# Side-chain preferences of a nanobody designed against a HEPN domain-containing protein

Target, a HEPN domain-containing protein: MTAQKIHLEKIKEHLQELKDAIAIGIEQRSATIGFHTSACAIDLIELYLHKTGKIPIGMQVKHEWFKRPKPGQKILPLAERNLKSDFPHKLAIIELLYSLEEKRNKLIYGHSTPPEIKQTLETFEKLQHILTEMLTAAGENFENAND

Starting nanobody (VHH): QVQLVESGGGSVQAGGSLRLSCAASGNTSIGMLFGWFRQAPGKEREGVAALDSLDGTTYYADSVKGRFTVSLDNAKNTVYLQMNSLKPEDTALYYCAASSNPLLGNKLDPGSYHYWGQGTQVTVSA

Modelled complex:
């Protein structure tokens, strides 16, 4: 099984967990939503970066890279230090990943309101849309589920 | 860069059947939502049927339940709409659409879809 096929299988698993969590109820599954939106977004960008040769073979993308720098921070953000290559929509993708990471901890470890949980899902769907278009442009062909 | 090409439209008498096809190229979405929409002259585009490719879940407008069936052939990357027991009210330009954002929103809302075909005409005569 290729590394690309493993990424695709993990992305499918995360998407199915999110679909199931929404069907159960976003209030009852906020930790599940926080975890799987983060993991899926990371798997999507990691797949793109490997497929296009933008990161070294074997390198893993970490959600922690997308902690938004504090105002006045002098140390270069981890996302900038680790993602030096250029790619389409890079600034928009990084901003969405920052926004997702900020909400992740509250969903997993704290208390989140239904609007906050829905905002996390909306942020993830924007990422999914952009990254899927980029993967399509890079020649990625996903297997779809059969009945 | 998902491209969608519809085919299979035509004229048929009421009570007849037609099968629409939508060939998708560049389809990369895990969990891509495929939808069939229709637009009669002077009316807004409306959702007819949808299929979530993640797990095969289907959705139907009440007006077509029991008469229309949406399906996916992964080997051909083609979505089908089987239309049975056709009525003059089903006369419309039929569009195939796709979305990579299947988690939220109404599956039959055109605003949830990012890619659109050019349409194929279905005409049902009395």
């Amino acid at each position: 099984m290729t590394a690309q096929k493993i990424h695709l299988e993990k992305i499918k698993e995360h998407l199915q967990e999110l679909k199931d969590a929404i069907a159960i109820g976003i209030e009852q599954r906020s930790a599940t939503i926080g975890f799987h939106t983060s993991a899926c977004a990371i798997d999507l960008i990691e797949l793109y970066l490997h497929k296009t040769g933008k990161i070294p073979i074997g390198m893993q993308v970490k959600h922690e890279w997308f902690k938004r720098p504090k105002p006045g921070q002098k140390i270069l953000p981890l996302a900038e230090r680790n993602l030096k290559s250029d790619f389409p929509h890079k600034l928009a993708i990084i901003e969405l990943l920052y926004s997702l990471e900020e909400k992740r901890n509250k969903l997993i470890y704290g208390h989140s309101t239904p609007p906050e949980i829905k905002q996390t899902l909306e942020t993830f769907e924007k990422l999914q849309h952009i990254l899927t278009e980029m993967l399509t442009a890079a020649g990625e062909n996903f297997e779809n589920a059969n009945d | 860069q998902v491209q969608l090409v519809e085919s299979g439209g035509g004229s048929v008498q009421a009570g007849g059947s037609l099968r629409l096809s939508c060939a998708a190229s560049g389809n990369t979405s895990i969990g891509m939502l495929f939808g069939w929409f229709r637009q009669a002259p002077g009316k807004e585009r409306e959702g007819v049927a949808a299929l979530d490719s993640l797990d095969g879940t289907t959705y139907y407008a009440d007006s077509v339940k029991g008469r229309f069936t949406v399906s996916l052939d992964n080997a051909k990357n083609t979505v089908y709409l089987q239309m049975n027991s056709l009525k003059p009210e089903d006369t419309a330009l039929y569009y195939c659409a796709a979305s990579s954002n299947p988690l939220l929103g109404n599956k039959l809302d055109p605003g949830s879809y990012h890619y659109w075909g050019q349409g194929t005409q279905v005409t049902v005569s009395a």

The site comprises helical stretches around target L8–I22 and L121–T136, with an adjoining loop. Initially, the binder's CDR1 rests against target L8, L15 and F142, CDR2 forms salt bridges with target K19, and CDR3 reaches across both helices. Numbering is sequential along each chain and follows no antibody scheme.

All structures and outcomes here are computed, and none comes from an experiment. Each variant carries binder replacements made on the incumbent, the best design so far, and is compared with it.

## The CDR2 contact and the CDR1 edge

L54→V scores far below the starting design. Binder L54 lies against target L15 and Q16, whereas the valine variant has no reliable pose. A shorter side chain that branches near the backbone may fit this surface poorly.

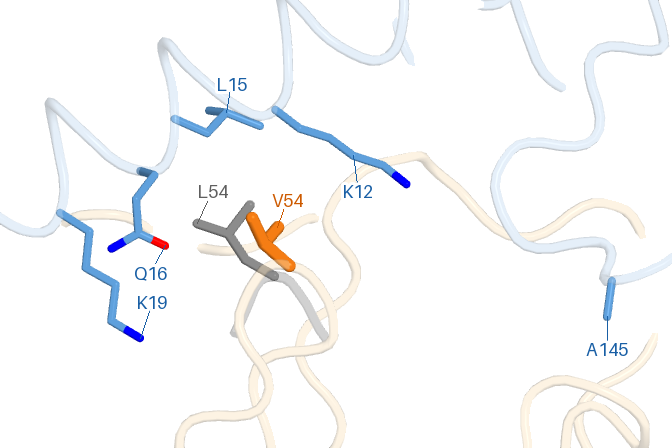
L54→V beside target L15 and Q16, with the old side chain gray, the new one orange and target residues blue. Dashes in these pictures mark polar contacts in a single prediction; a bond that most other predictions lack is treated as absent in the text.

G31→L + P102→S is predicted to be helpful and becomes the incumbent. Binder L31 reaches target T136, where glycine had no lasting contact, while position 102 only grazes target E125 with either residue. The pose shifts, bringing binder N27 against target G139 and binder M32 against target K12 and L15, although binder D55 loses its packing with target K19. The added CDR1 packing may explain the gain, but neither replacement is tested alone.

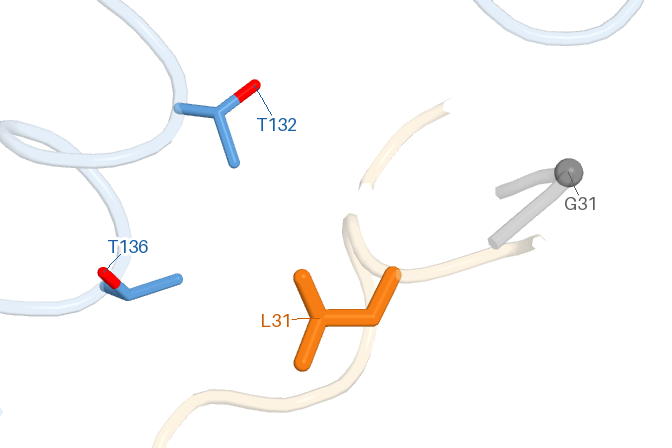
G31→L near target T132 and T136, with the old binder superimposed on the new pose.

L54→P + T57→S is predicted to be very harmful. In the incumbent, binder L54 contacts target K12 and L15, and binder T57 brushes target K19. The variant cannot be placed with confidence. Proline might distort CDR2, though its effect cannot be separated from that of serine.

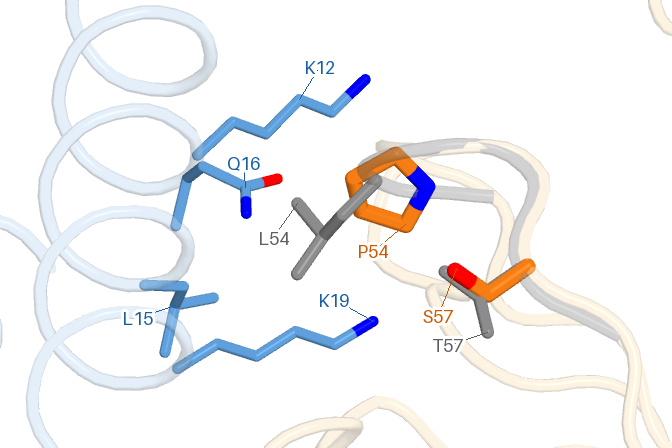
L54→P + T57→S overlaid on the earlier pose, beside target K12, L15, Q16 and K19.

## The nonpolar patch and the neighbouring helix face

I30→L scores above the incumbent and is carried forward. Binder I30 contacts target I11, whereas leucine reaches target L8, L44 and L135. The two side chains are equal in size, so moving the branch away from the backbone probably improves the fit to this nonpolar patch. Binder S29 also settles against target L8, and binder S100 exchanges packing with target Q128 for a backbone hydrogen bond.

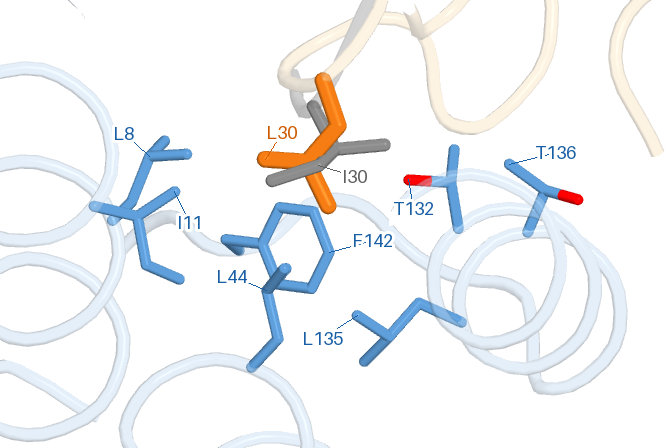
I30→L among target L8, I11, L44 and L135.

L54→F + S102→G is predicted to bind worse. Binder F54 keeps leucine's contacts with target K12 and L15 but loses Q16, and binder position 102 remains at the margin of target E125. CDR1 also loses packing with target L8, K12 and L44. Either the rigid ring or a more flexible CDR3 could be responsible.

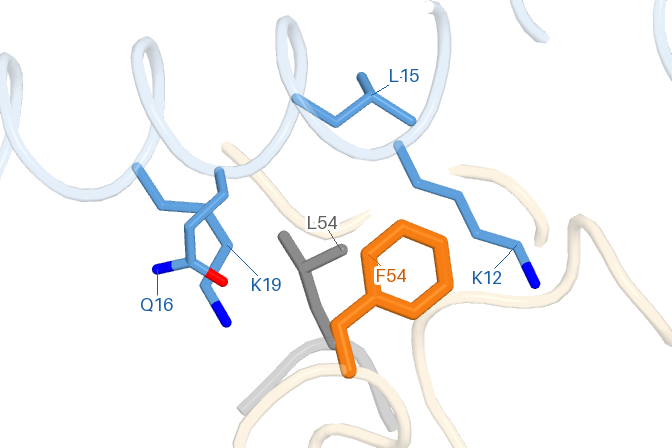
L54→F beside target K12, L15 and Q16.

M32→F + S99→R is predicted to bind better, and both replacements are kept. Binder F32 meets target K12 and L15 just as methionine does, while neither residue at binder position 99 holds a steady contact. Binder H114 loses a hydrogen bond to target H129. These contacts do not explain the improvement or show which replacement supplies it.

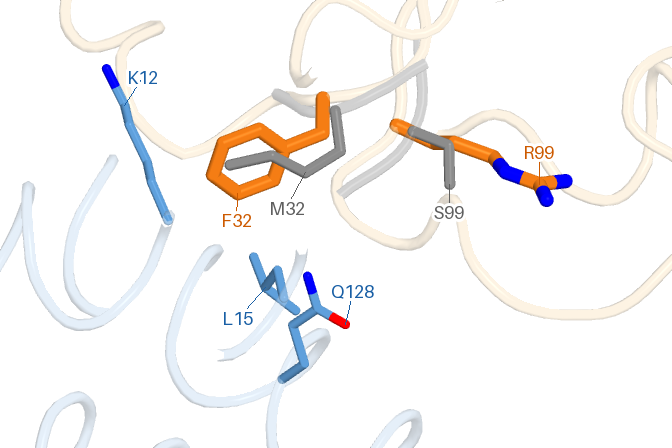
M32→F + S99→R with target K12, L15 and Q128.

S29→L scores far below the new incumbent. Binder S29 sits against target L8, but the larger leucine finds no stable partner, and neighbouring binder L30 loses target L8, I11 and L44. New contacts from binder L31 and F32 to target T132 evidently do not compensate. A small residue at 29 may help the loop seat L30.

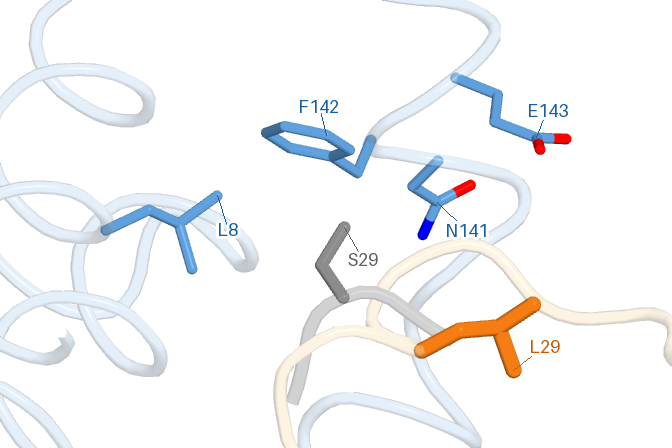
S29→L near target L8, N141, F142 and E143.

## The CDR3 leucines and CDR1 packing

L104→G is predicted to be strongly harmful. Binder L104 packs against target L121, E122 and E125 and hydrogen-bonds to E125 through its backbone, whereas glycine only skims E125. Binder N101 and L103 also lose their hydrogen bonds to that glutamate. The leucine side chain therefore seems both to cover target surface and to hold the loop in position for polar contacts.

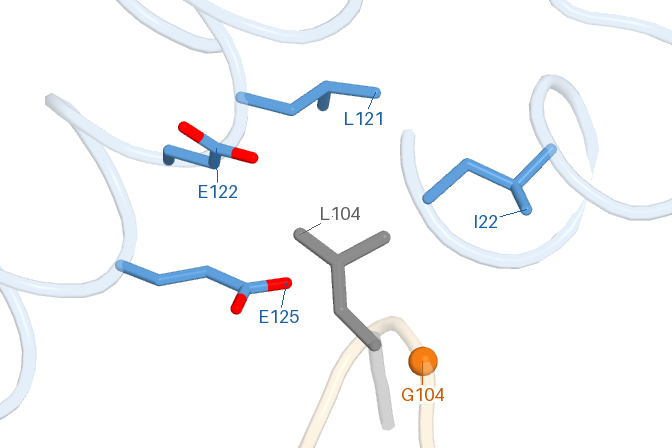
L104→G beside target L121, E122 and E125.

L103→I + L104→V scores below the incumbent. Binder L103 contacts target L18, K19, I22 and F124, but isoleucine contacts only L15 and L18. Binder V104 retains target L121 and E125 while losing E122. Both positions give up their backbone hydrogen bonds to target E125, suggesting that branching near the backbone suits this segment poorly.

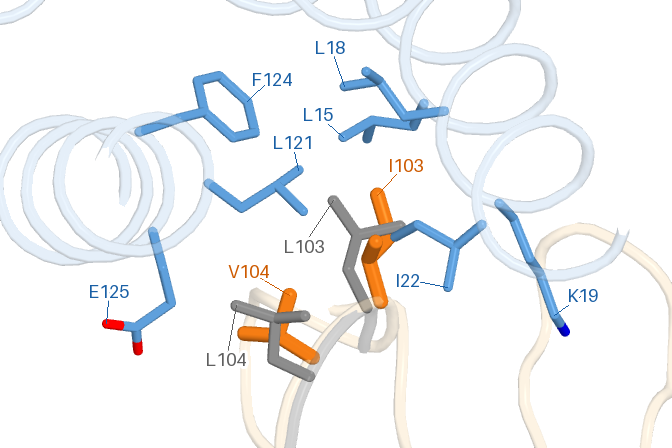
L103→I + L104→V among target L15, L18, I22, L121 and E125.

With L30→T + F32→M, the design is predicted to bind worse. Binder L30 is nestled among target L8, I11, L44, T132 and L135, whereas the smaller, more polar threonine makes only glancing contact with L8, T132 and L135. Binder M32 keeps target L15 but loses K12. Reduced nonpolar packing at either position could account for the decline.

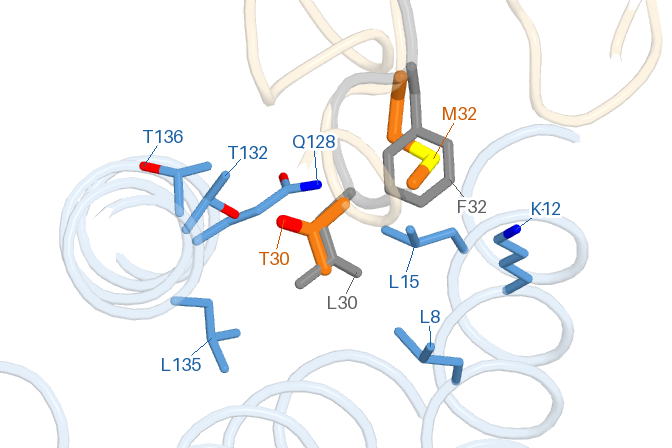
L30→T + F32→M with target L8, K12, L15, T132 and L135.

G26→R + L103→F is predicted to be harmful. Binder position 26 stays peripheral, brushing target E143 instead of N141. Binder F103 preserves leucine's contacts and adds packing with target L15 and E125. However, binder L30 loses target L44 and T132, and binder S100 loses its hydrogen bond to target Q128. The ring may fit at a cost elsewhere, although arginine could also contribute.

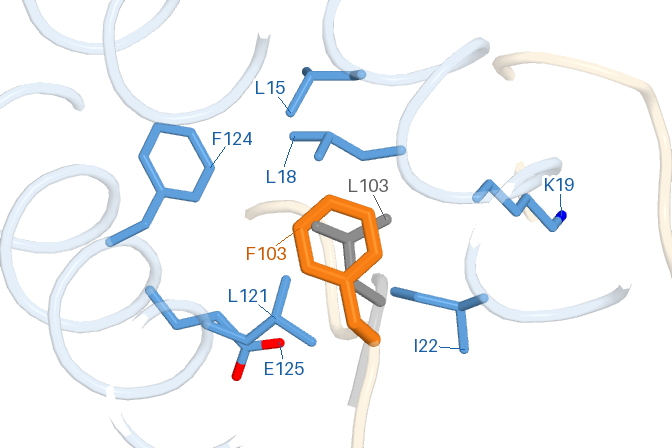
L103→F among target L15, L18, K19, I22, F124 and E125.

L103→V scores below the incumbent. Valine still touches target L18 and I22 but loses K19, F124 and the backbone hydrogen bond to E125. Binder N101 also loses its bond to the backbone of target E125. This isolated replacement suggests that leucine's reach and shape help bridge the two helices.

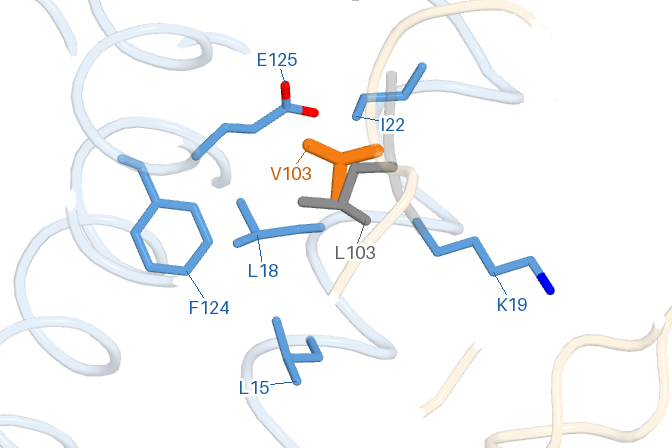
L103→V beside target L18, K19, I22, F124 and E125.

## The salt bridges and surrounding contacts

D52→N + Y115→K is predicted to bind far worse, and no dependable pose emerges. Asparagine removes the charge that pairs binder D52 with target K19. Binder Y115 has only slight contact with target E133 and T136, but it might support the shape of CDR3, so the salt bridge is just one possible explanation.

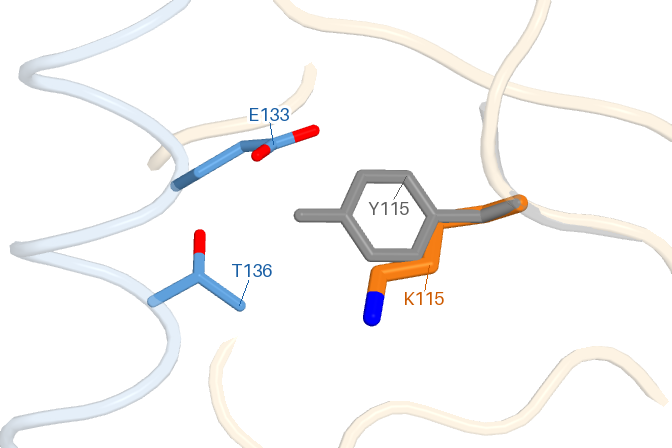
Y115→K overlaid on the earlier pose, near target E133 and T136.

L30→R + L31→I scores far below the incumbent. Binder L30 occupies the nonpolar patch, while binder L31 now only grazes target T132. Burying arginine's charge in that patch would probably be costly, but the variant's pose is too uncertain to show this, and isoleucine may also matter.

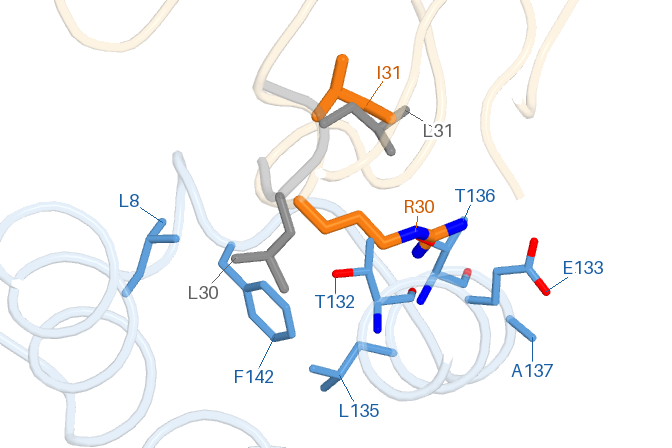
L30→R + L31→I overlaid on the earlier pose, near target L8, T132, L135 and T136.

F32→N + D55→W is predicted to be very harmful. Binder N32 loses the ring's contacts with target K12 and L15. Binder W55 lies against target Q16 and K19 but cannot reproduce aspartate's salt bridge to K19. Binder L30 also parts from target I11 and L44, so losses of both packing and charge pairing plausibly contribute.

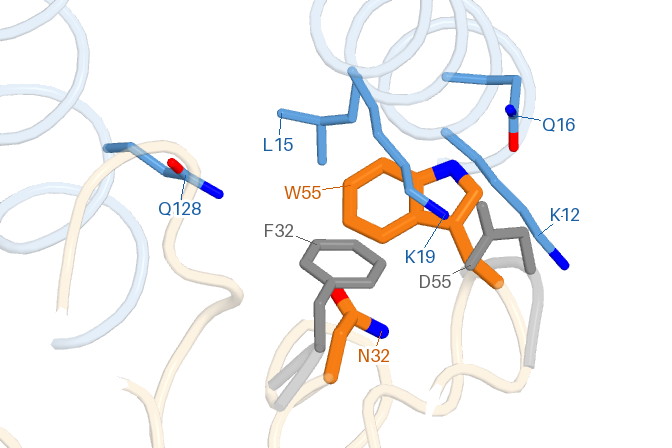
F32→N + D55→W beside target K12, L15, Q16 and K19.

L54→W + Y115→L is predicted to bind much worse. Like phenylalanine, binder W54 retains target K12 and L15 but loses Q16, while binder L115 has no persistent contact. Binder L30 loses target I11 and L44, and binder D55 loses packing with target K19. Extra bulk at 54 may displace neighbouring contacts, though the replacement at 115 may share responsibility.

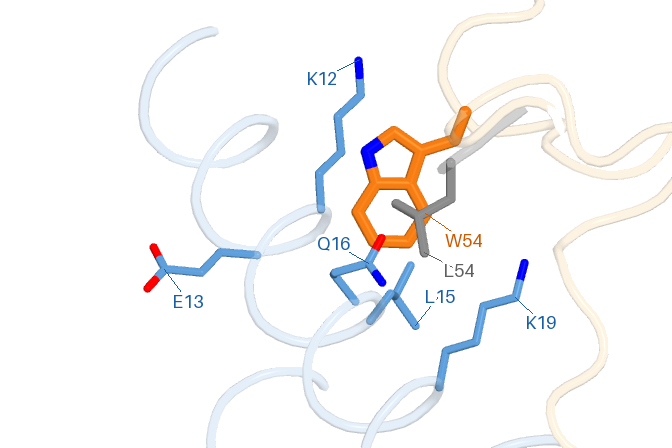
L54→W beside target K12, L15, Q16 and K19.

## The whole interface

The best design carries I30→L + G31→L + M32→F + S99→R + P102→S and is predicted to bind far better than the starting nanobody.

Its sequence: QVQLVESGGGSVQAGGSLRLSCAASGNTSLLFLFGWFRQAPGKEREGVAALDSLDGTTYYADSVKGRFTVSLDNAKNTVYLQMNSLKPEDTALYYCAARSNSLLGNKLDPGSYHYWGQGTQVTVSA

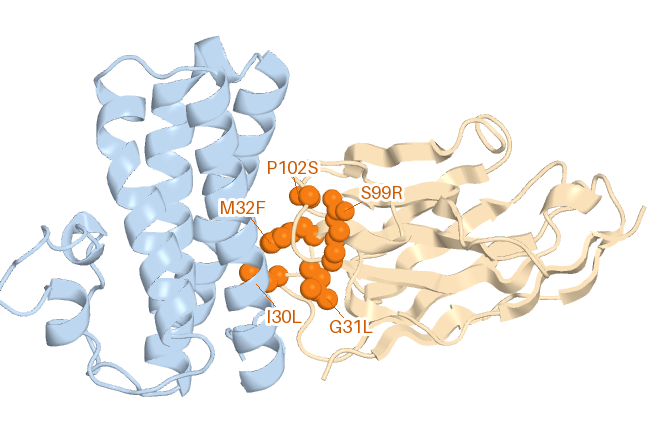
The final complex, with the target pale blue, the binder pale orange and side chains that differ from the start as orange spheres.

The predictions favor closely fitting nonpolar side chains across the target's helices. Leucine suits binder position 30 against target L8, I11, L44 and L135, and binder position 54 against target K12, L15 and Q16. Binder L103 and L104 span the surface between target L18 and L121, with their backbones hydrogen-bonded to target E125. Binder F32 against target K12 and L15, and the acidic binder D52 and D55 against target K19, also belong to the favored interface, although their support comes only from paired replacements.

The predictions favor keeping the small serine at binder position 29 over leucine, and avoiding shorter side chains at 54, 103 and 104. Less directly, they argue against polar residues at 30 or 32, proline at 54, aromatic rings at 54 or 103, and removal of either CDR2 aspartate. Against this target, a side chain's shape appears to matter more than added bulk.